Nanobody mutations against UPF0125 protein SALB1_3432

The target was UPF0125 protein SALB1_3432, from an unclassified Salinisphaera.

Target sequence: MKQVDVVFALPGRCWRESVRIQAHATAAQVANASGLDAVCRAETGQAPSAYGVYGRKIGGEQVIADGQRLELYRPLTADPRERRRRRAGTDGAAPTA

Starting nanobody, numbered sequentially along the chain: QVQLVESGGGLVQAGGTLKLSCAASGSISSFIQIAWYRQAPGKQRELVASISLFGSTYYADSVKGRFTISKDNAENTLYLRMNSLKPEDTAVYYCKAGSLLSGEYTTYWGQGTQVTVSS

Predicted complex (target, then binder):
């Protein structure tokens, strides 16, 4: 058994859950077990775009160690700037979180 | 207040089948995730299976291929069908539900139902 913390953030909002799960559970399995994969879908309409540990992107098949913190990355279409209309001709800057 | 009530546990011989139920006091379609956990004597509670609002499922390796999680929104009930039961499946089985209201994620637990598998 292992304990893994899971976090998911949108601008101005953050969700945290802790999961006690089998030691060989992968990032995808931990995310699903935490319920935060489903929070991401409920809030954004899409699954997380990636997983991370210590700020590094990892694959969903990677095993998470005991005591690590799994980070769920928001979908690209959940960018806050998607709420604002693009200005014609002059606003080519990529939105940021 | 959300209440979860498990039922369907009991004593069964190895190789047998049981179907556990978890009845919710609110609509289970409002839960974004529901799961079954189990706790054997002297062990920590472990995740067995889960199902999300969107149909994604998880199964622990020890039960994959033998257990099936499902939900029935009309009956407001989560199920765990357990086939090919083994003595090591002996545990108290708990239902857990996750609700997302006004951006707040809250989890709820049932009181558990005993499953005993004799050899």
């Amino acid at each position: 058994m292992k304990q893994v913390d899971v976090v998911f953030a949108l601008p101005g909002r953050c969700w945290r859950e802790s999961v006690r799960i089998q030691a060989h559970a992968t990032a995808a399995q931990v995310a699903n077990a935490s319920g935060l994969d489903a929070v991401c879908r409920a809030e954004t309409g899409q699954a997380p775009s990636a997983y991370g540990v210590y700020g590094r992107k990892i694959g969903g098949e990677q095993v998470i160690a005991d005591g690590q913190r799994l980070e769920l990355y928001r979908p690209l279409t959940a960018d806050p700037r998607e709420r604002r209309r693009r200005r014609a001709g002059t606003d080519g800057a990529a939105p940021t979180a | 207040q959300v209440q979860l009530v498990e039922s369907g546990g009991g004593l069964v011989q190895a190789g047998g089948t049981l179907k556990l139920s978890c009845a919710a006091s609110g609509s289970i379609s409002s839960f974004i995730q529901i799961a079954w956990y189990r706790q054997a004597p002297g062990k920590q509670r472990e995740l067995v299976a889960s199902i999300s609002l969107f149909g994604s499922t998880y199964y622990a390796d020890s039960v994959k291929g033998r257990f099936t999680i499902s939900k029935d929104n009309a009956e407001n009930t989560l199920y765990l069908r357990m086939n090919s039961l083994k003595p090591e499946d002996t545990a108290v089985y708990y239902c857990k539900a996750g609700s997302l209201l006004s951006g707040e994620y809250t989890t709820y637990w049932g009181q558990g139902t005993q499953v005993t598998v004799s050899s």

Every structure and outcome here was computed, and no binding was measured.

Candidate 1 was S52→N, in CDR2, where the serine only grazed A38 on a target helix. It was a far better predicted binder and became the baseline. The asparagine packed against A38, and the binder's framework residue L47 gained contact with target I21. The slightly longer side chain probably closed a gap against the helix.

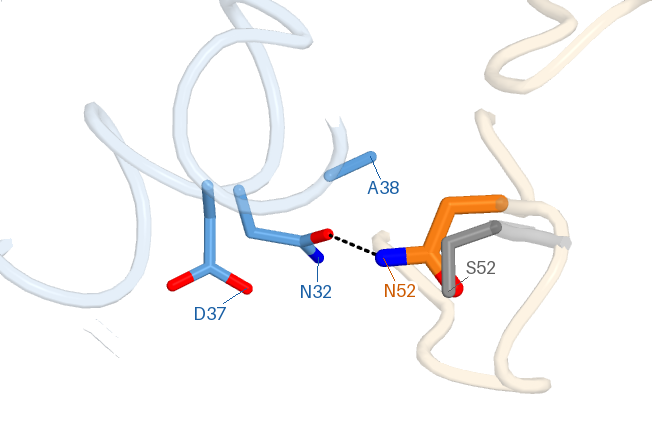
S52→N beside target N32, D37 and A38, with the old side chain gray, the new one orange and target residues blue. Throughout, dashed lines are the polar contacts of just the one model drawn; the description keeps to bonds found in a majority of the models.

Candidate 2 was T57→I, also in CDR2, where the threonine's backbone made a hydrogen bond to target N32. The predicted effect was negative, so threonine stayed. Isoleucine hardly reached N32, and binder Q33 traded its packing on target G35 for a hydrogen bond to that residue's backbone. The bulkier side chain may have shifted the binder's backbone away from N32.

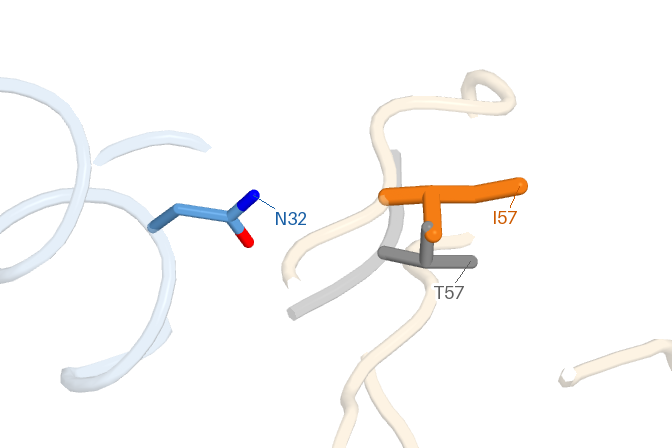
T57→I beside target N32.

Candidate 3 was Q33→F, in CDR1. The glutamine had packed on target G35 and hydrogen-bonded to the backbone of target N32. This was a better predicted binder, and it became the baseline. The phenylalanine lay across target A33, S34 and G35. These small residues plausibly left room for a ring, whose packing made up for the lost hydrogen bond.

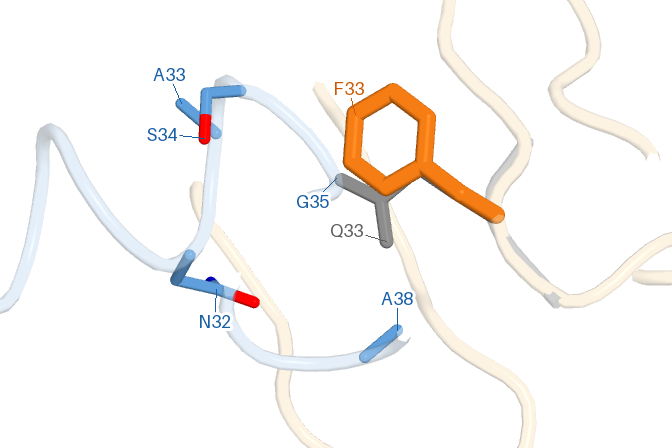
Q33→F beside target N32, A33, S34, G35 and A38.

Candidate 4 was Y105→S, in CDR3, where the tyrosine rested on target E17, G35, L36 and V39. The predicted effect was strongly negative, and the mutation was dropped. The complex could not be modelled with confidence, so no new contacts could be read. Serine was presumably too small to cover this partly hydrophobic surface.

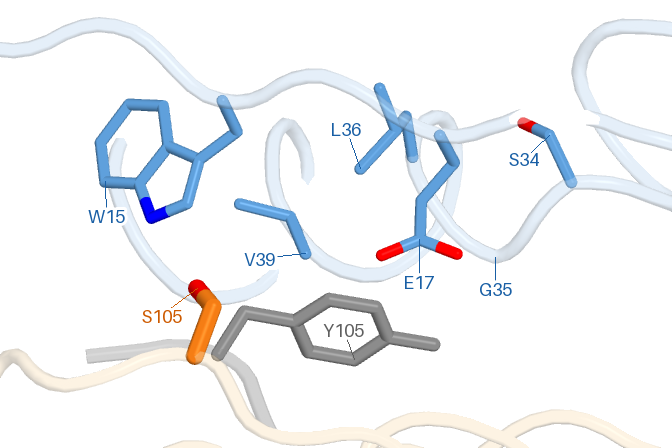
Y105→S, laid onto the earlier design's pose, with target W15, E17, S34, G35, L36 and V39.

Candidate 5 was Y58→F + G98→L + Y105→L. In CDR2, Y58 had touched target I21, Q22 and Q29, with a hydrogen bond to Q22. In CDR3, G98 had no lasting contact, while Y105 covered target E17, G35, L36 and V39. The combination was a better predicted binder, and all three mutations entered the baseline. F58 packed on target I21, Q22 and A33, L98 on E17 and G35, and L105 on W15, E17 and V39. Binder L47 also reached target V19. The two leucines may have shared out the surface once covered by tyrosine, but no single mutation could be given the credit.

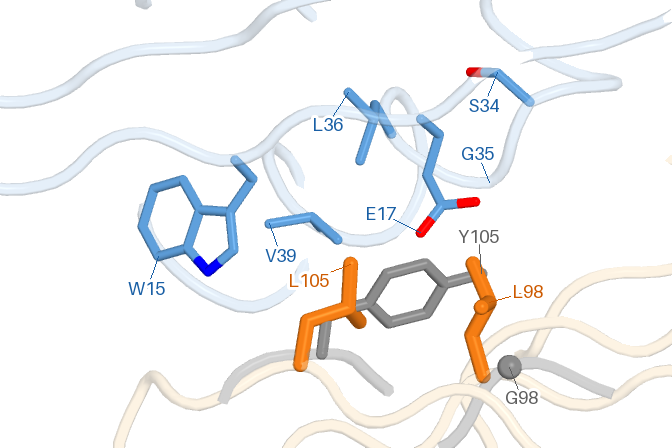
Y105→L + G98→L beside target W15, E17, S34, G35, L36 and V39.

Candidate 6 was L98→Q, replacing the leucine that packed on target E17 and G35. It was a poorer predicted binder, so leucine stayed. Glutamine only brushed target E17, S34 and G35. Although E17 is charged, the site seemed to favor a nonpolar group lying against it over a polar amide.

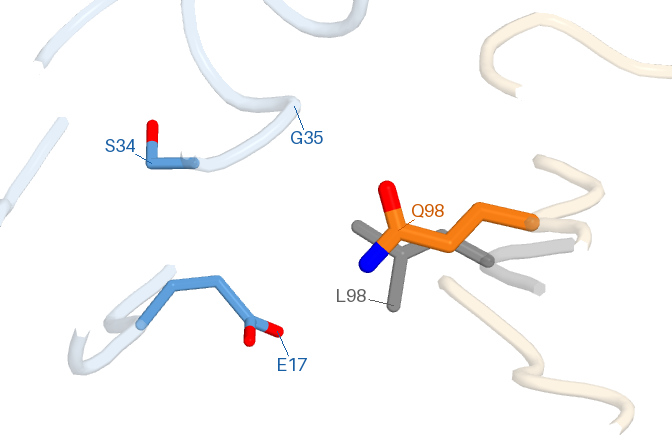
L98→Q beside target E17, S34 and G35.

Candidate 7 was F54→Y + T57→I + T107→R. In CDR2, F54 had packed on target A38, R41 and A42, and the backbone of T57 had bonded to target N32. In CDR3, T107 had just grazed target E17. The predicted effect was about neutral, and the baseline stood. Y54 kept the packing and added a hydrogen bond to the backbone of A42, R107 formed a salt bridge with E17, and I57 again made little contact with N32. The new polar contacts may have offset the cost of isoleucine seen earlier.

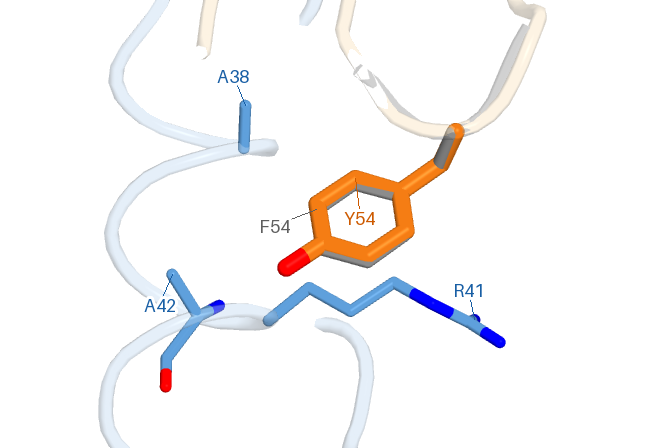
F54→Y beside target A38, R41 and A42.

Candidate 8 was F54→Y alone, at the ring that sat on target A38, R41 and A42. Predicted binding was essentially unchanged, and phenylalanine was kept. Tyrosine packed on A38 and R41 and hydrogen-bonded to the backbone of A42. That bond may only have repaid the cost of taking a hydroxyl away from water.

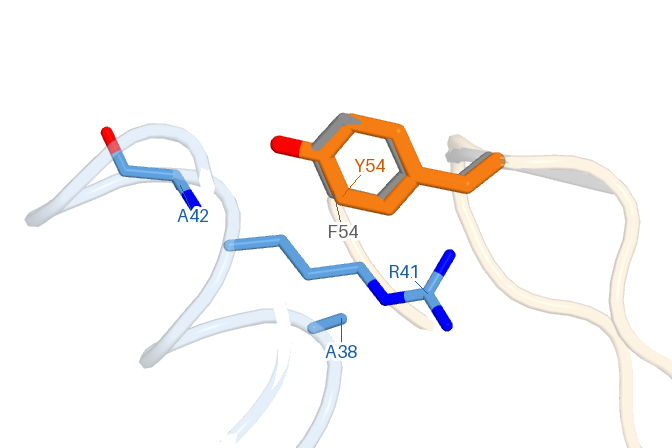
F54→Y as a single mutation, with target A38, R41 and A42.

Candidate 9 was F33→Y + N52→L + T57→N. Binder F33 had covered target A33, S34 and G35, N52 had packed on target A38, and the backbone of T57 had bonded to target N32. The result was a far poorer predicted binder, and none of the mutations was kept. No reliable pose emerged. All three positions faced the same short stretch of target, which may have been unable to accommodate the changes, but the blame could not be divided.

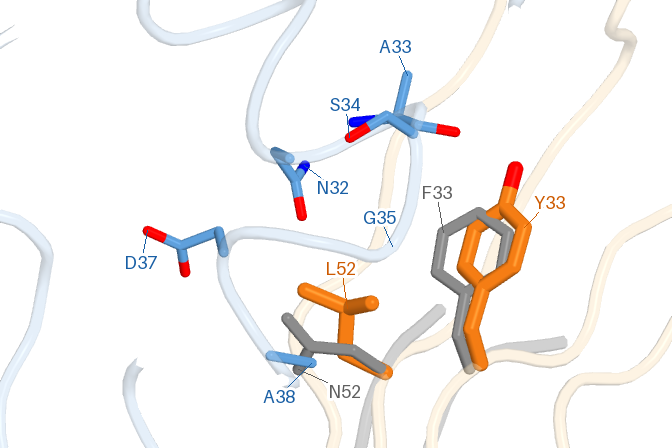
F33→Y + N52→L, laid onto the earlier design's pose, with target N32, A33, S34, G35, D37 and A38.

Candidate 10 was L100→W, in CDR3, where the leucine touched V39 and E43 on the target helix. The predicted effect was negative, leaving the baseline as it was. Tryptophan kept those contacts and reached target W15 too. The contacts therefore did not explain the loss, though the large ring may have been an awkward fit.

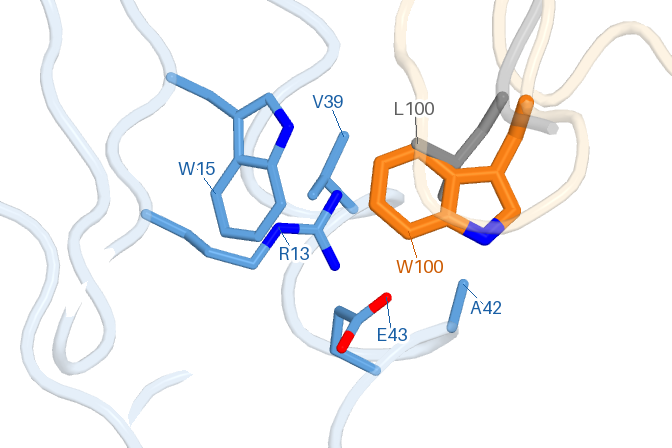
L100→W beside target R13, W15, V39, A42 and E43.

Candidate 11 was I32→L + L98→I + L105→S. In CDR1, I32 had packed on target A38 and V39. L98 had touched target E17 and G35, and L105 target W15, E17 and V39. This was a poorer predicted binder and was set aside. L32 moved to target V39 and A42, I98 kept only G35, and S105 touched W15 and hydrogen-bonded to E43. Binder L100 lost its packing, and binder D61 lost its backbone hydrogen bond to target Q22. Thinner packing around CDR3 was a likely cause, although the mutations were not separated.

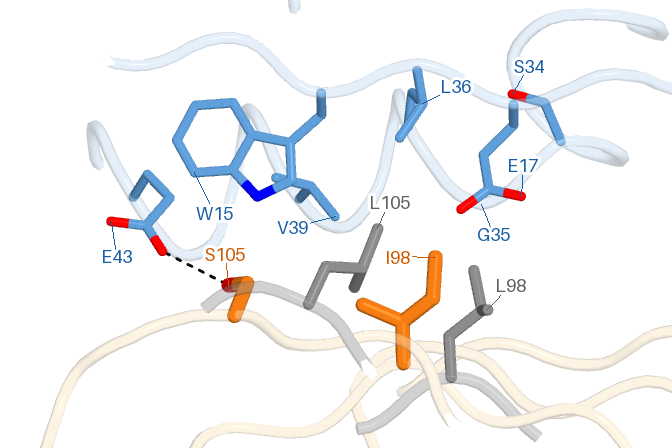
L105→S + L98→I beside target W15, E17, S34, G35, L36, V39 and E43.

Candidate 12 was L98→S, again at the leucine lying on target E17 and G35. The predicted effect was negative, and leucine remained. Serine made no persistent contact. Binder F58 gained target Q29, but binder K96 lost its salt bridge with target E17, and binder L47 lost both its packing on target V19 and its backbone hydrogen bond with target R20. The leucine appeared to help seat the binder along this target strand.

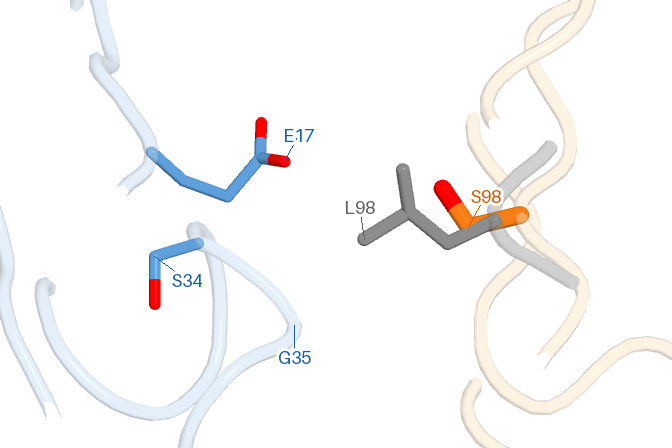
L98→S beside target E17, S34 and G35.

Candidate 13 was F33→N, replacing the ring over target A33, S34 and G35. The predicted effect was roughly neutral, so F33 stayed in the baseline. Asparagine packed on G35 and hydrogen-bonded to the backbone of A33. Binder F58 gained target Q29, while binder L47 lost target V19 and A33, and binder L98 lost G35. A ring was apparently not essential, since a short amide bonded to the target backbone served about as well.

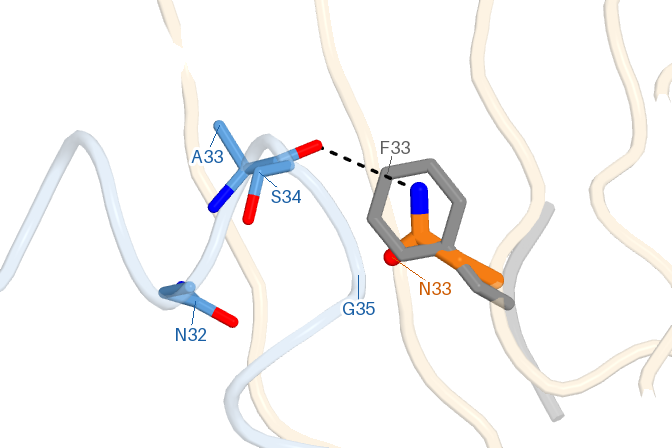
F33→N beside target N32, A33, S34 and G35.

Candidate 14 was F54→Y + L98→R + T107→R. F54 had rested on target A38, R41 and A42, L98 had packed on target E17 and G35, and T107 had only skimmed E17. It was a poorer predicted binder and was not carried forward. Y54 again bonded to the backbone of A42, and both arginines formed salt bridges with E17. However, R98 did not cover G35, and packing was lost between binder F33, Q44 and E46 and target S34, R20 and M1, respectively. Because the other two mutations had appeared in neutral candidates, L98→R was the likeliest cause, though it was not tested alone.

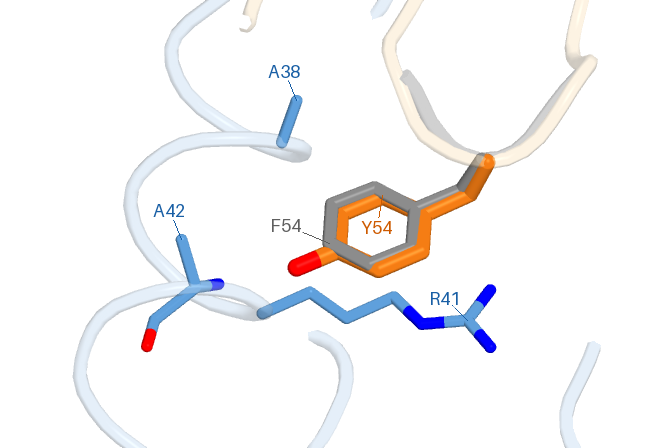
F54→Y, one of this candidate's mutations, beside target A38, R41 and A42.

Candidate 15 was T107→A, at the threonine that lightly touched target E17. Predicted binding stayed about the same, and threonine was retained. Alanine had no regular target contact, and binder L100 lost its packing on target V39. Position 107 probably contributed little from the edge of the interface.

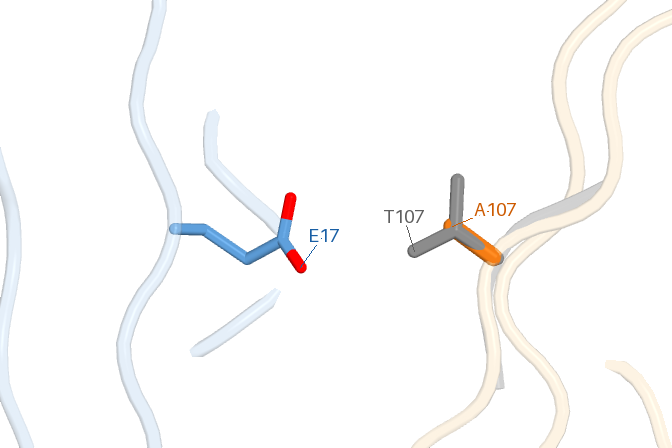
T107→A beside target E17.

Candidate 16 was L105→F, where the leucine packed on target W15, E17 and V39. This made a far poorer predicted binder, and the baseline held. Phenylalanine kept W15 and V39 but lost E17. The backbone hydrogen bond from binder G103 switched from target W15 to R13, and binder L100 lost target V39. Tyrosine had fitted here when binder position 98 was glycine, so a ring may have crowded the loop once L98 was present.

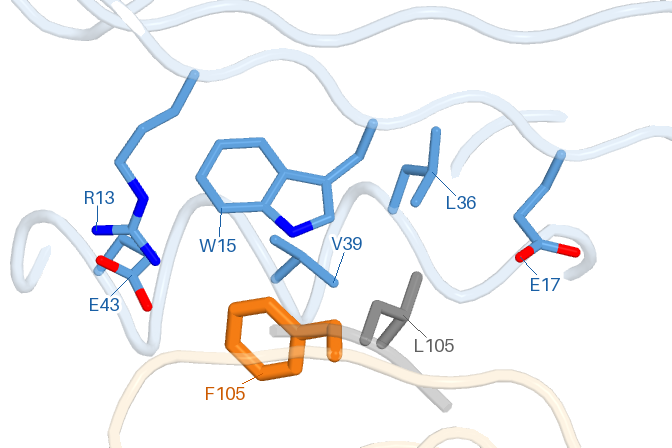
L105→F beside target R13, W15, E17, L36, V39 and E43.

The best design overall was candidate 5, which carried Q33→F + S52→N + Y58→F + G98→L + Y105→L. It was a far better predicted binder than the starting nanobody, and its interface was modelled with confidence.

Final sequence: QVQLVESGGGLVQAGGTLKLSCAASGSISSFIFIAWYRQAPGKQRELVASINLFGSTFYADSVKGRFTISKDNAENTLYLRMNSLKPEDTAVYYCKALSLLSGELTTYWGQGTQVTVSS

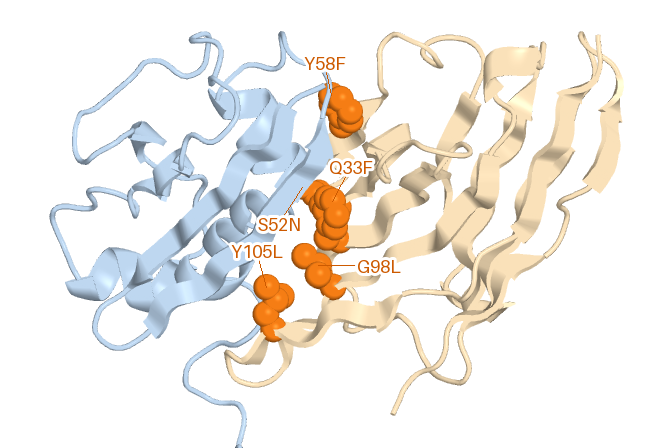
The whole final complex, with the target pale blue, the binder pale orange and the side chains that differ from the start as orange spheres.

The predictions favored a binder that packed closely over the target's N32 to E43 region and the strand beside it. In CDR3, that meant leucines at 98, 100 and 105, covering target W15, E17, G35, V39 and E43, supported by the K96 salt bridge to E17 and the G103 backbone bond to W15. Along the target helix, they favored asparagine over serine at binder position 52, alongside I32 and an aromatic ring at 54. Binder position 33 accepted phenylalanine or asparagine, while threonine at 57 preserved the backbone bond to target N32. Binder F58 and framework residues Q44, E46, L47 and D61 completed the interface around target M1 and V19 to H24.

The predictions argued against small or polar replacements for binder L98, serine at 105, phenylalanine at 105 alongside L98, tryptophan at 100 and isoleucine alone at 57. Candidates that added a hydroxyl at 54 or further salt bridges to target E17 brought no predicted gain. What the predictions favored most was a close fit of side-chain size and shape to this surface.